The target is the circadian clock oscillator protein KaiA from Cylindrospermopsis, possibly a single domain of it.

Target sequence: MTDGERQELLKKLKLDYGRILLNYFSVDQNLKTTIDQFISTLFCANIPVPQVIEIHMELIDEFSKQLKLEGRSDETLLDYRLTLIDVLANLCEVYRCSTSRIT

Starting antibody Fv, numbered sequentially along its heavy (H:) and light (L:) chains: VH: EVQLVQSGAEVKKPGDSLKISCKGSGYTFTDYYIGWVRQKPGKGLEWMGIIDPYFSTARYSPSSLGQVSISVDKSISTAYLQWSSLKASDTAMYYCARTELKVSSSGSSRDRDYWGQGTLVTVSS VL: QSVLTQPPSVSAAPGQKVTISCSGSNSLIEDYDVSWYQQLPETAPKLLIYENNKRPSGIPDRFSGSKSGTSATLGITGLQTGDEADYYCGTFFLFIQRTVFGTGTKVTVL

Computed backbone of the complex, before any changes:
């Protein structure tokens, strides 16, 4: 994968994760499908797991800045750690299943 | 070929209900936000709210919250703006516009690249 | 509260240049991309400039955008009678899903 291809993939990952964050606490069946597609992209592109945390922190920081522009508190943004936990747990399960097949 | 086609002009009385529509074509409807913008006579553009048509999740401006409802029917690629009880102050031109779901390096998305033709709503006694 | 301020009107003769400023409080202009919209008489707004200085397909290069500090600027060179319209700046904040429009500027061709 070229550096240019990697940068485009990172932009797509940030867009996809941002949309998951924005809708995480909504009551919608499409969320699970969206998360599963995001996990598949991470796994198939062999994205380093620490980079998922970096994407989360970058987007939460921007969300906080935007809330502050409206004079709103960012205290509830800590709840989005559940989104990160959900993604990481599902990614670990995909790796667990993949390791079992290899062995 | 991208088009947003809105329902026709409406003449209503205070207290009437109303639902106006915005039909998208020439693109994948669920890939773009749909926003509603109000323009009162002789005034500028005012954002009312926005909806993610894939998740059906709407957000409203403070002045629109509790006053209108934004919804979609994605099976017919159509967004709606709805009042349960119109007021004379709701007299305005109403536009729908789509917004690209792209996060730039600055944390902004590109805004409103295609607009509907507008729906004039007149509320008078 | 977030406000984008524009001059109410500007005017110039055909062939001349006009500029329209868009000023924001706080970091609105400095940290975020600015769009510009043209609204011809009796028509819907049309995207004119996005990402501060980029033109959509079909927008002539007579229209330009720039940003410096807390101010964004739309420039129109070679002014034509067909450019007589209202012009709005705007920003969109993805995470709070809010659009802020400028107060609007009427361009008159003398």
């Amino acid at each position: 994968m070229t550096d240019g291809e990697r940068q485009e993939l990172l932009k797509k990952l940030k867009l996809d994760y941002g949309r998951i964050l924005l809708n995480y606490f909504s009551v919608d069946q499409n969320l699970k499908t969206t998360i599963d597609q995001f996990i598949s992209t991470l796994f198939c592109a062999n994205i380093p797991v620490p980079q998922v945390i970096e994407i989360h922190m970058e987007l939460i920081d921007e969300f906080s800045k935007q809330l502050k522009l409206e004079g709103r508190s960012d205290e509830t943004l800590l709840d989005y750690r559940l989104t990160l936990i959900d993604v990481l747990a599902n990614l670990c399960e995909v790796y667990r299943c993949s390791t079992s097949r290899i062995t | 070929e991208v088009q947003l086609v809105q329902s026709g002009a409406e003449v209503k009385k205070p207290g009437d209900s109303l639902k106006i529509s915005c039909k998208g074509s020439g693109y994948t409807f669920t890939d773009y936000y749909i926003g509603w913008v109000r323009q009162k006579p002789g005034k500028g553009l005012e954002w009312m709210g926005i909806i993610d048509p894939y998740f059906s999740t709407a957000r409203y401006s403070p002045s629109s919250l509790g006053q209108v409802s934004i919804s979609v029917d994605k099976s017919i690629s159509t967004a709606y703006l709805q009042w349960s009880s119109l007021k004379a102050s709701d007299t305005a031109m109403y536009y729908c516009a789509r917004t690209e779901l792209k996060v730039s390096s600055s944390g902004s998305s590109r805004d409103r690249d295609y607009w509907g033709q507008g729906t004039l709503v007149t509320v008078s006694s | 509260q977030s406000v984008l301020t524009q001059p109410p009107s500007v005017s110039a003769a055909p062939g001349q240049k006009v500029t329209i400023s868009c000023s924001g409080s706080n970091s609105l202009i400095e940290d975020y991309d600015v769009s510009w919209y043209q609204q011809l008489p009796e028509t819907a707004p049309k995207l004119l400039i996005y990402e501060n200085n980029k033109r959509p397909s079909g927008i002539p290069d007579r229209f330009s955008g720039s940003k410096s500090g807390t101010s964004a600027t739309l420039g129109i060179t070679g002014l034509q009678t067909g450019d007589e319209a209202d012009y709005y700046c705007g920003t969109f904040f993805l995470f709070i899903q809010r659009t802020v429009f400028g107060t609007g500027t009427k361009v008159t061709v003398l």

All structures and outcomes below are computed predictions, evaluated at the binding interface, and none is a measurement.

Step 1 combines H:Y33H, L:Y32F and L:R98L, and the variant is predicted to perform worse than the starting design. In CDR-L1, removing the hydroxyl of L:Y32 ends its hydrogen bond to target E62 (target residues carry no prefix). In CDR-L3, leucine cannot replace the salt bridge from L:R98 to E70, while in CDR-H1, H:H33 loses a marginal contact with L22. Leaving two glutamates without these partners plausibly explains the decline, and the starting design remains the working design.

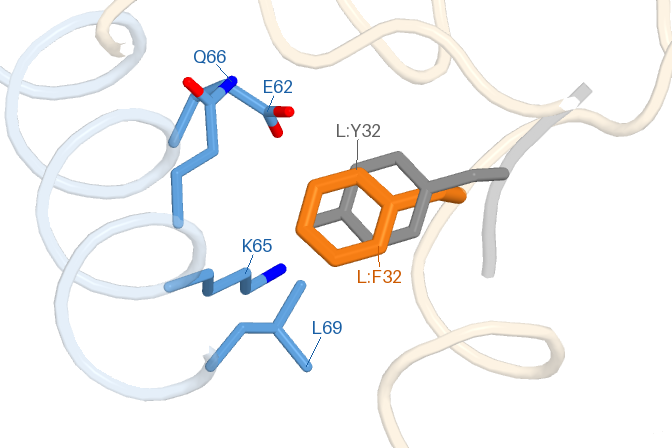
L:Y32F beside target E62, K65, Q66 and L69, with the old side chain in gray, the new one in orange and target residues in blue. Each close-up shows one of several predicted models, with close polar atoms joined by dashes; the text counts only contacts that most of the models share.

Step 2 introduces H:D52F, H:Y54W and H:F55Q in CDR-H2, and the predicted result is, in short, far worse. The salt bridge from H:D52 to R19 disappears. H:F55 had rested against R19, N23, D28, N30, L31 and T34, whereas glutamine offers only a hydrogen bond to N23. H:W54 reaches Q29 and N30, but the binder moves on the target, probably because both a charge pair and a broad aromatic contact are gone.

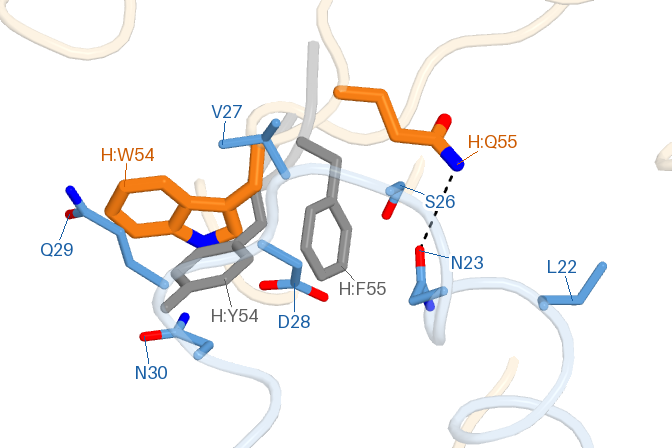
H:F55Q and H:Y54W near target L22, N23 and S26 to N30, with the old binder superimposed on the new pose.

Carrying H:D52W and L:I96N in step 3, the binder is severely impaired in predicted binding. The mutations remove the aspartate that pairs with R19 and the CDR-L3 isoleucine that lies against Q66, L67 and E70. The variant cannot be placed reliably on the target, so its new contacts are unknown.

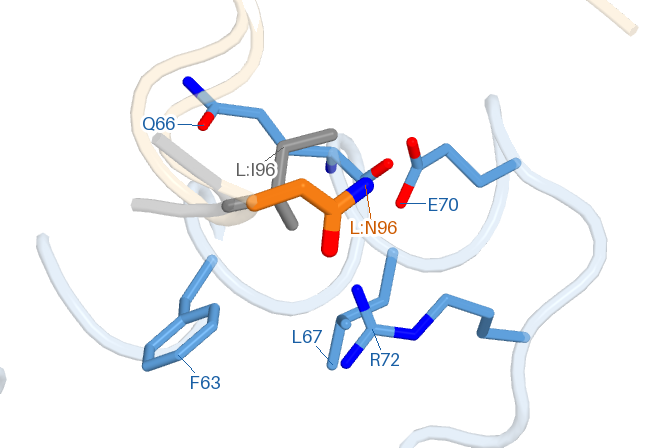
L:I96N near target F63, Q66, L67, E70 and R72, with the variant superimposed on the earlier design's pose.

Once H:Y54L and L:F93L are made in step 4, the binder is expected to grip the target more tightly than the working design does. H:L54 keeps the tyrosine's contacts with N30 and adds R19, whose long aliphatic stem can suit a leucine. L:L93 in CDR-L3 retains Q66 but gives up L69. Elsewhere, H:D52 gains a hydrogen bond to N23, L:S2 gains one to E70, and L:D31 meets K65. The benefit cannot be assigned to either mutation alone, and both enter the working design.

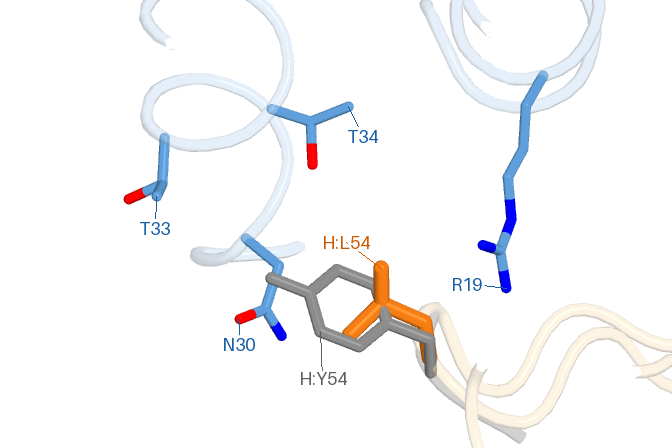
H:Y54L beside target R19, N30, T33 and T34.

Step 5 considers H:D52T with L:Y32H, and predicted affinity falls sharply relative to the working design. H:D52 had engaged R19 and N23, while L:Y32 had hydrogen-bonded to E62 and covered Q66 and L69. No dependable binding position emerges for the variant. Threonine lacks the charge and histidine the reach of the residues they replace, and either may matter.

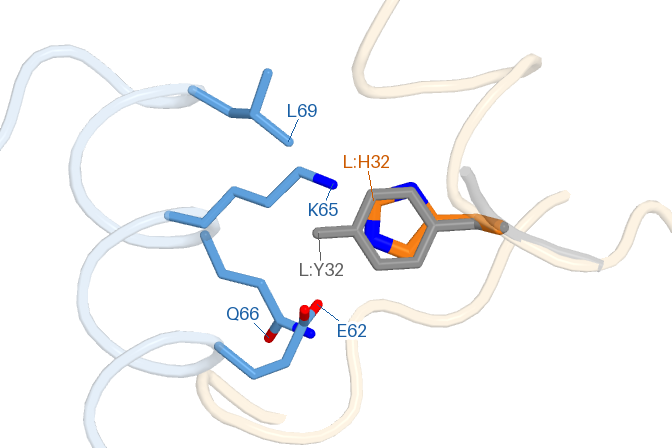
L:Y32H near target E62, K65, Q66 and L69, with the variant superimposed on the earlier design's pose.

In step 6, the H:D52S and H:F55Y variant is predicted to perform far worse than the working design. Serine makes no lasting contact in place of the aspartate's bonds to R19 and N23. H:Y55 forms hydrogen bonds with T34 and, through backbone, with D28, but loses R19 and N30. H:T30 and H:L54 also release R19, suggesting that the contacts around this arginine depend on one another.

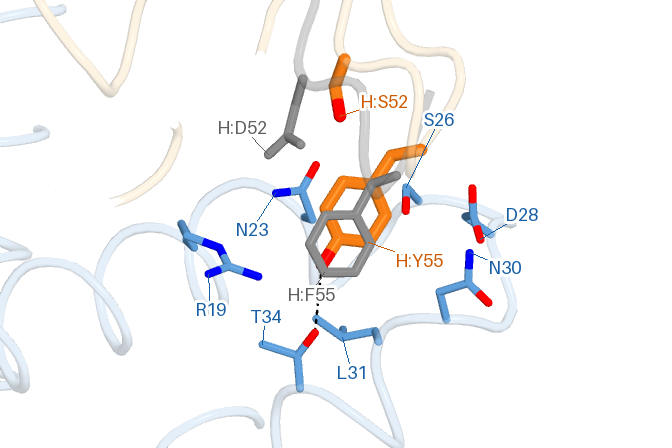
H:F55Y and H:D52S beside target R19, N23, S26, D28, N30, L31 and T34.

Step 7 brings H:K102L, H:G107S and L:Q97R, and in a word the prediction is better. In CDR-H3, H:K102 had only grazed L15, whereas leucine settles against R19, a plausible benefit of offering an arginine an uncharged neighbor. L:R97 in CDR-L3 turns a faint contact with L22 into a firm one, probably through its aliphatic stem. Position H:107 stays clear of the target, and H:L54 loses its backbone hydrogen bond to N30. All three mutations are carried forward, with their separate effects unresolved.

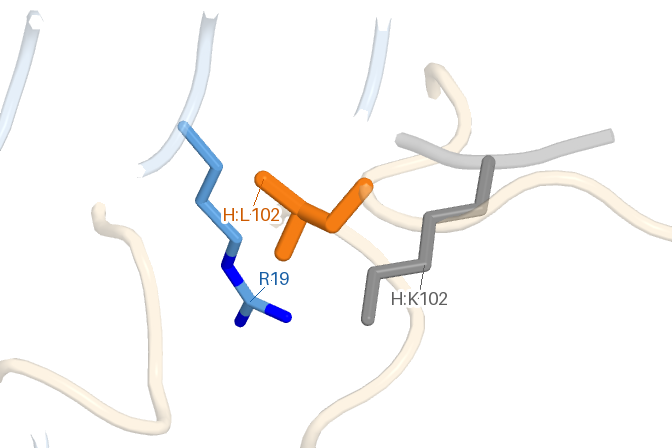
H:K102L beside target R19, with the old binder superimposed on the new pose.

With H:R110Y and L:F95H in step 8, the binder's modelled binding is greatly impaired. L:F95 in CDR-L3 had spanned L22, L59, E62, F63 and Q66. The smaller, more polar histidine keeps the backbone hydrogen bond to Q66 but loses both leucines. Neither residue at H:110 makes a stable target contact, so reduced hydrophobic packing at L:95 is the likelier cause.

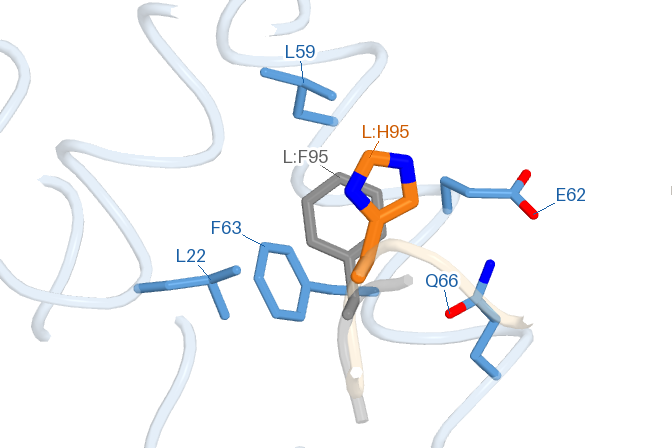
L:F95H beside target L22, L59, E62, F63 and Q66.

After H:D52N and H:L54I in step 9, the binder is expected to hold the target far more loosely than the working design does. Asparagine resembles aspartate in shape but has no charge, and it loses the R19 salt bridge while only brushing N23. H:I54 leaves R19 and N30 for a slight contact with Q29. The binder repositions, taking H:F55 off R19 and N23, and new salt bridges to E70 and K11 evidently do not compensate.

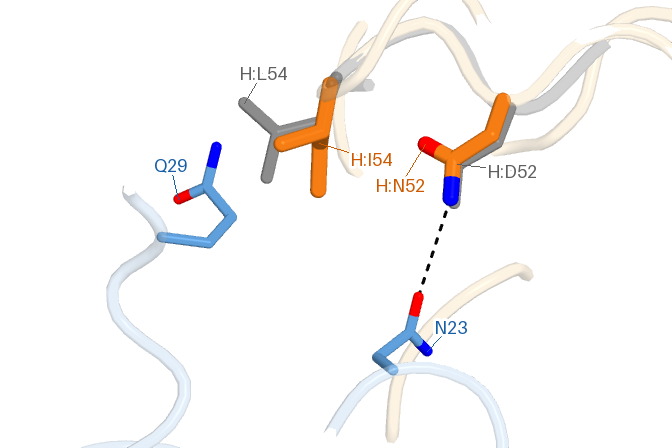
H:L54I and H:D52N near target N23 and Q29, with the old binder superimposed on the new pose.

Step 10 considers H:L102N with L:L94V, and predicted affinity is neither appreciably raised nor lowered. H:N102 leaves R19, but neighboring H:L101 takes up that contact, which may offset the loss. L:R97 slips off L22. In CDR-L3, L:V94 preserves the hydrogen bond to Q66, as expected for a bond made through backbone. The working design is unchanged.

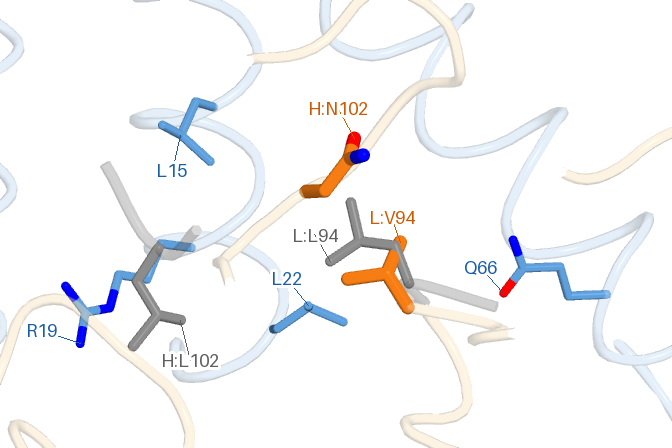
L:L94V and H:L102N beside target L15, R19, L22 and Q66.

In step 11, the variant with H:Y33D, L:L93P and L:F95L is predicted to perform far worse than the working design. H:D33 has no persistent target contact, and L:P93 loses the leucine's contacts with Q66 and L69. L:L95 touches K14 and L59 but abandons the rest of the phenylalanine's site, and the binder adopts a different orientation. Loss of the ring and a proline constraint on CDR-L3 could both contribute.

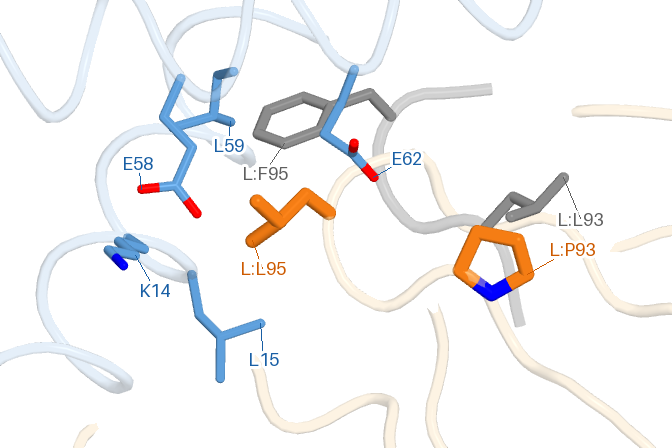
L:F95L and L:L93P near target K14, L15, E58, L59 and E62, with the old binder superimposed on the new pose.

Step 12 pairs H:F55Y with L:D31R, and the computed outcome is, briefly put, far worse. Tyrosine gains a hydrogen bond to T34 but loses D28, while H:L54 leaves N30. In CDR-L1, L:D31 had formed a salt bridge with K65. Arginine pairs with E62 instead, yet places a positive charge beside K65, and that repulsion may outweigh the new bridge.

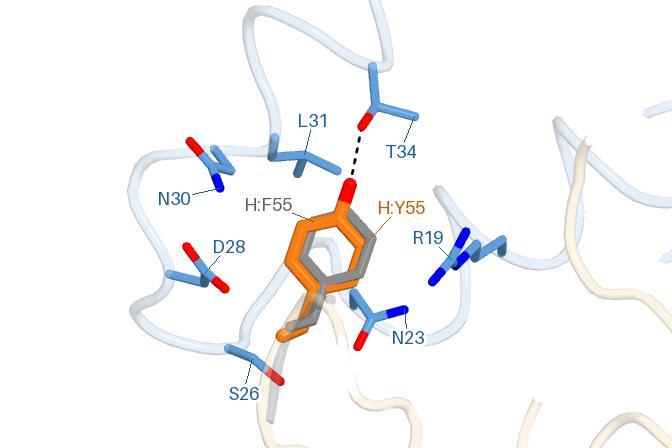
H:F55Y beside target R19, N23, S26, D28, N30, L31 and T34.

Bearing H:L54V and L:R98Q in step 13, the binder is impaired in predicted binding. The shorter valine still meets R19 but no longer reaches N30. L:Q98 stays against E70, with a neutral hydrogen bond replacing the salt bridge. Together with step 1, this suggests that E70 prefers a charged partner, although neither step isolates that change.

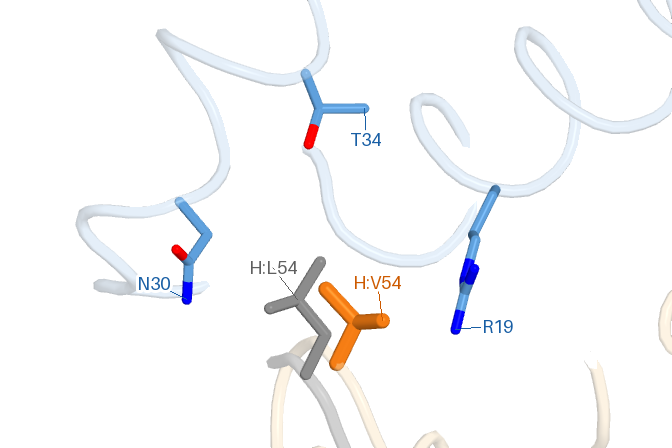
H:L54V beside target R19, N30 and T34.

Once H:L101Q and L:F95Y are in place in step 14, the binder is expected to grip the target more tightly than the working design does. Tyrosine preserves the phenylalanine's contacts with L22, L59, E62, F63 and Q66, consistent with a site that suits a six-membered aromatic ring. H:Q101 in CDR-H3 only skims L15, as leucine did. Apart from a new contact between L:I96 and F63, the contacts offer little explanation. Both mutations join the working design.

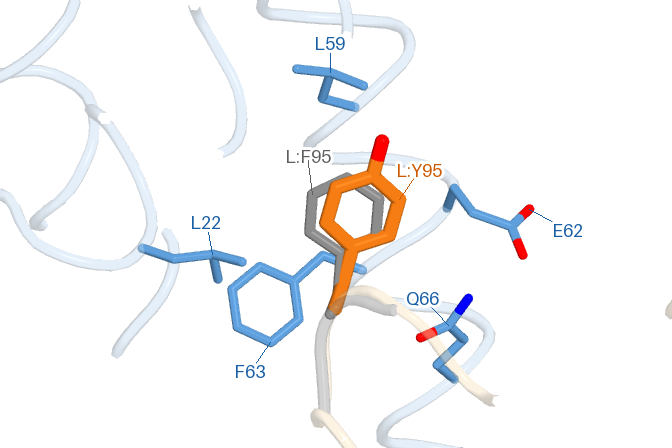
L:F95Y beside target L22, L59, E62, F63 and Q66.

Step 15 considers H:L54Y with L:Y32F, and predicted affinity is lowered relative to the working design. The restored tyrosine at H:54 touches N30 but not R19, and H:D52 loses its hydrogen bond to N23, reversing gains seen in step 4. L:F32 retains Q66 and L69 but releases E62, and the salt bridge from L:D31 to K65 also disappears. Both chains thus give up polar contacts, and either loss may contribute.

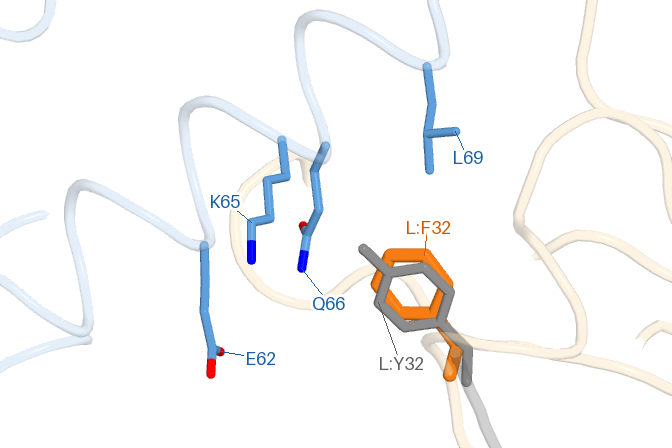
L:Y32F beside target E62, K65, Q66 and L69.

In step 16, the variant with H:Y33H, H:D52E and H:L54W is predicted to perform far worse than the working design. Glutamate maintains the R19 salt bridge but not the hydrogen bond to N23, and H:H33 loses the slight contact with L22. H:W54 keeps R19 and N30 while adding hydrogen bonds to N30 and T34. These contacts do not account for so large a decline, though two larger side chains may crowd CDR-H2.

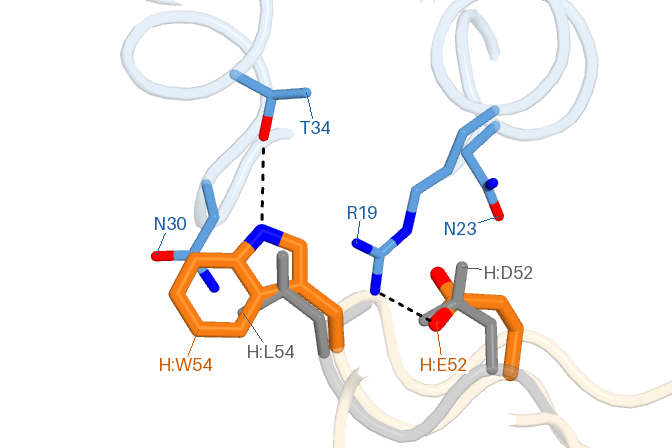
H:L54W and H:D52E beside target R19, N23, N30 and T34.

Step 17 combines H:Y33W with H:F55Y, and in a word the prediction is worse. Tryptophan makes fuller contact with L22 than tyrosine did. As in step 12, however, H:Y55 gains a hydrogen bond to T34 while losing D28, and H:L54 comes away from N30. The recurrence suggests that the added hydroxyl disturbs the fit of CDR-H2, and neither mutation is retained.

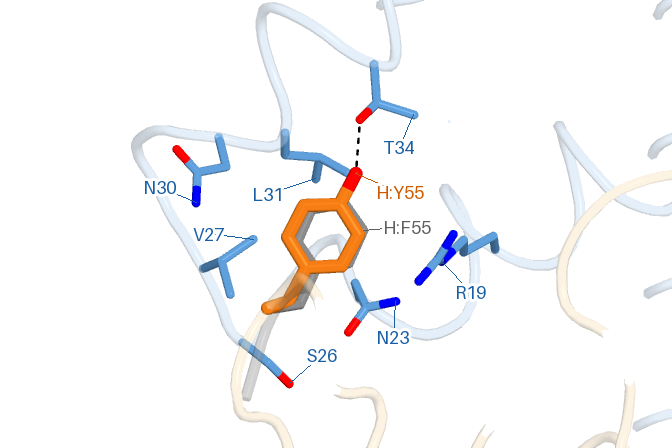
H:F55Y beside target R19, N23, S26, V27, N30, L31 and T34.

The best design overall is the one reached in step 14, carrying H:Y54L, H:L101Q, H:K102L, H:G107S, L:F93L, L:F95Y and L:Q97R. It is predicted to bind far better than the starting design, and its interface is modelled with confidence.

Final sequence: VH: EVQLVQSGAEVKKPGDSLKISCKGSGYTFTDYYIGWVRQKPGKGLEWMGIIDPLFSTARYSPSSLGQVSISVDKSISTAYLQWSSLKASDTAMYYCARTEQLVSSSSSSRDRDYWGQGTLVTVSS VL: QSVLTQPPSVSAAPGQKVTISCSGSNSLIEDYDVSWYQQLPETAPKLLIYENNKRPSGIPDRFSGSKSGTSATLGITGLQTGDEADYYCGTFLLYIRRTVFGTGTKVTVL

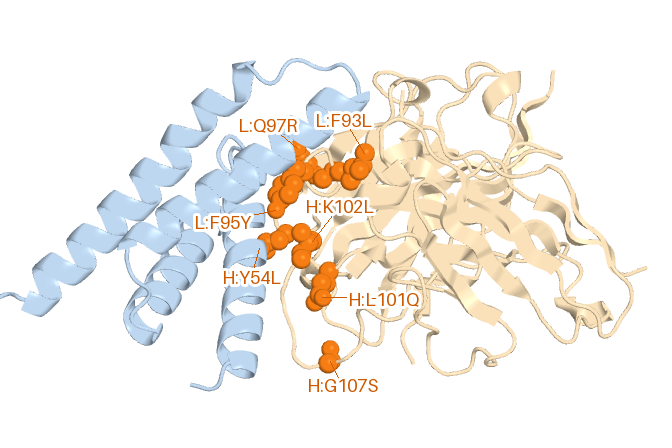
The whole final complex, with the target in pale blue, the binder in pale orange and side chains that differ from the start as orange spheres.

The predictions favor a binder that engages two largely helical regions of KaiA, although each positional preference is inferred from combined mutations. Around R19 and N23, they favor aspartate at H:52, whose short, charged side chain serves both residues. Every replacement, including glutamate and asparagine, occurs in a far worse variant. Phenylalanine at H:55 covers the surface from R19 to T34, leucine at H:54 spans R19 and N30, and hydrogen bonds from H:T30 and H:T57 complete the region.

Around L59 to E70, the predictions favor tyrosine or phenylalanine at L:95, reaching L22, L59 and F63, with a hydrophobic neighbor such as L:I96. The charged surface suits complementary partners: tyrosine at L:32 for E62, aspartate at L:31 for K65 and arginine at L:98 for E70. Positions L:94, H:101 and H:102 appear more tolerant.

The predictions argue against removing those charge pairs, placing a positive charge beside K65, shrinking the side chain at L:95 or making H:55 more polar. A new hydrogen bond or salt bridge does not reliably make up for disturbing the packing around R19 or the hydrophobic patch formed by L22, L59 and F63.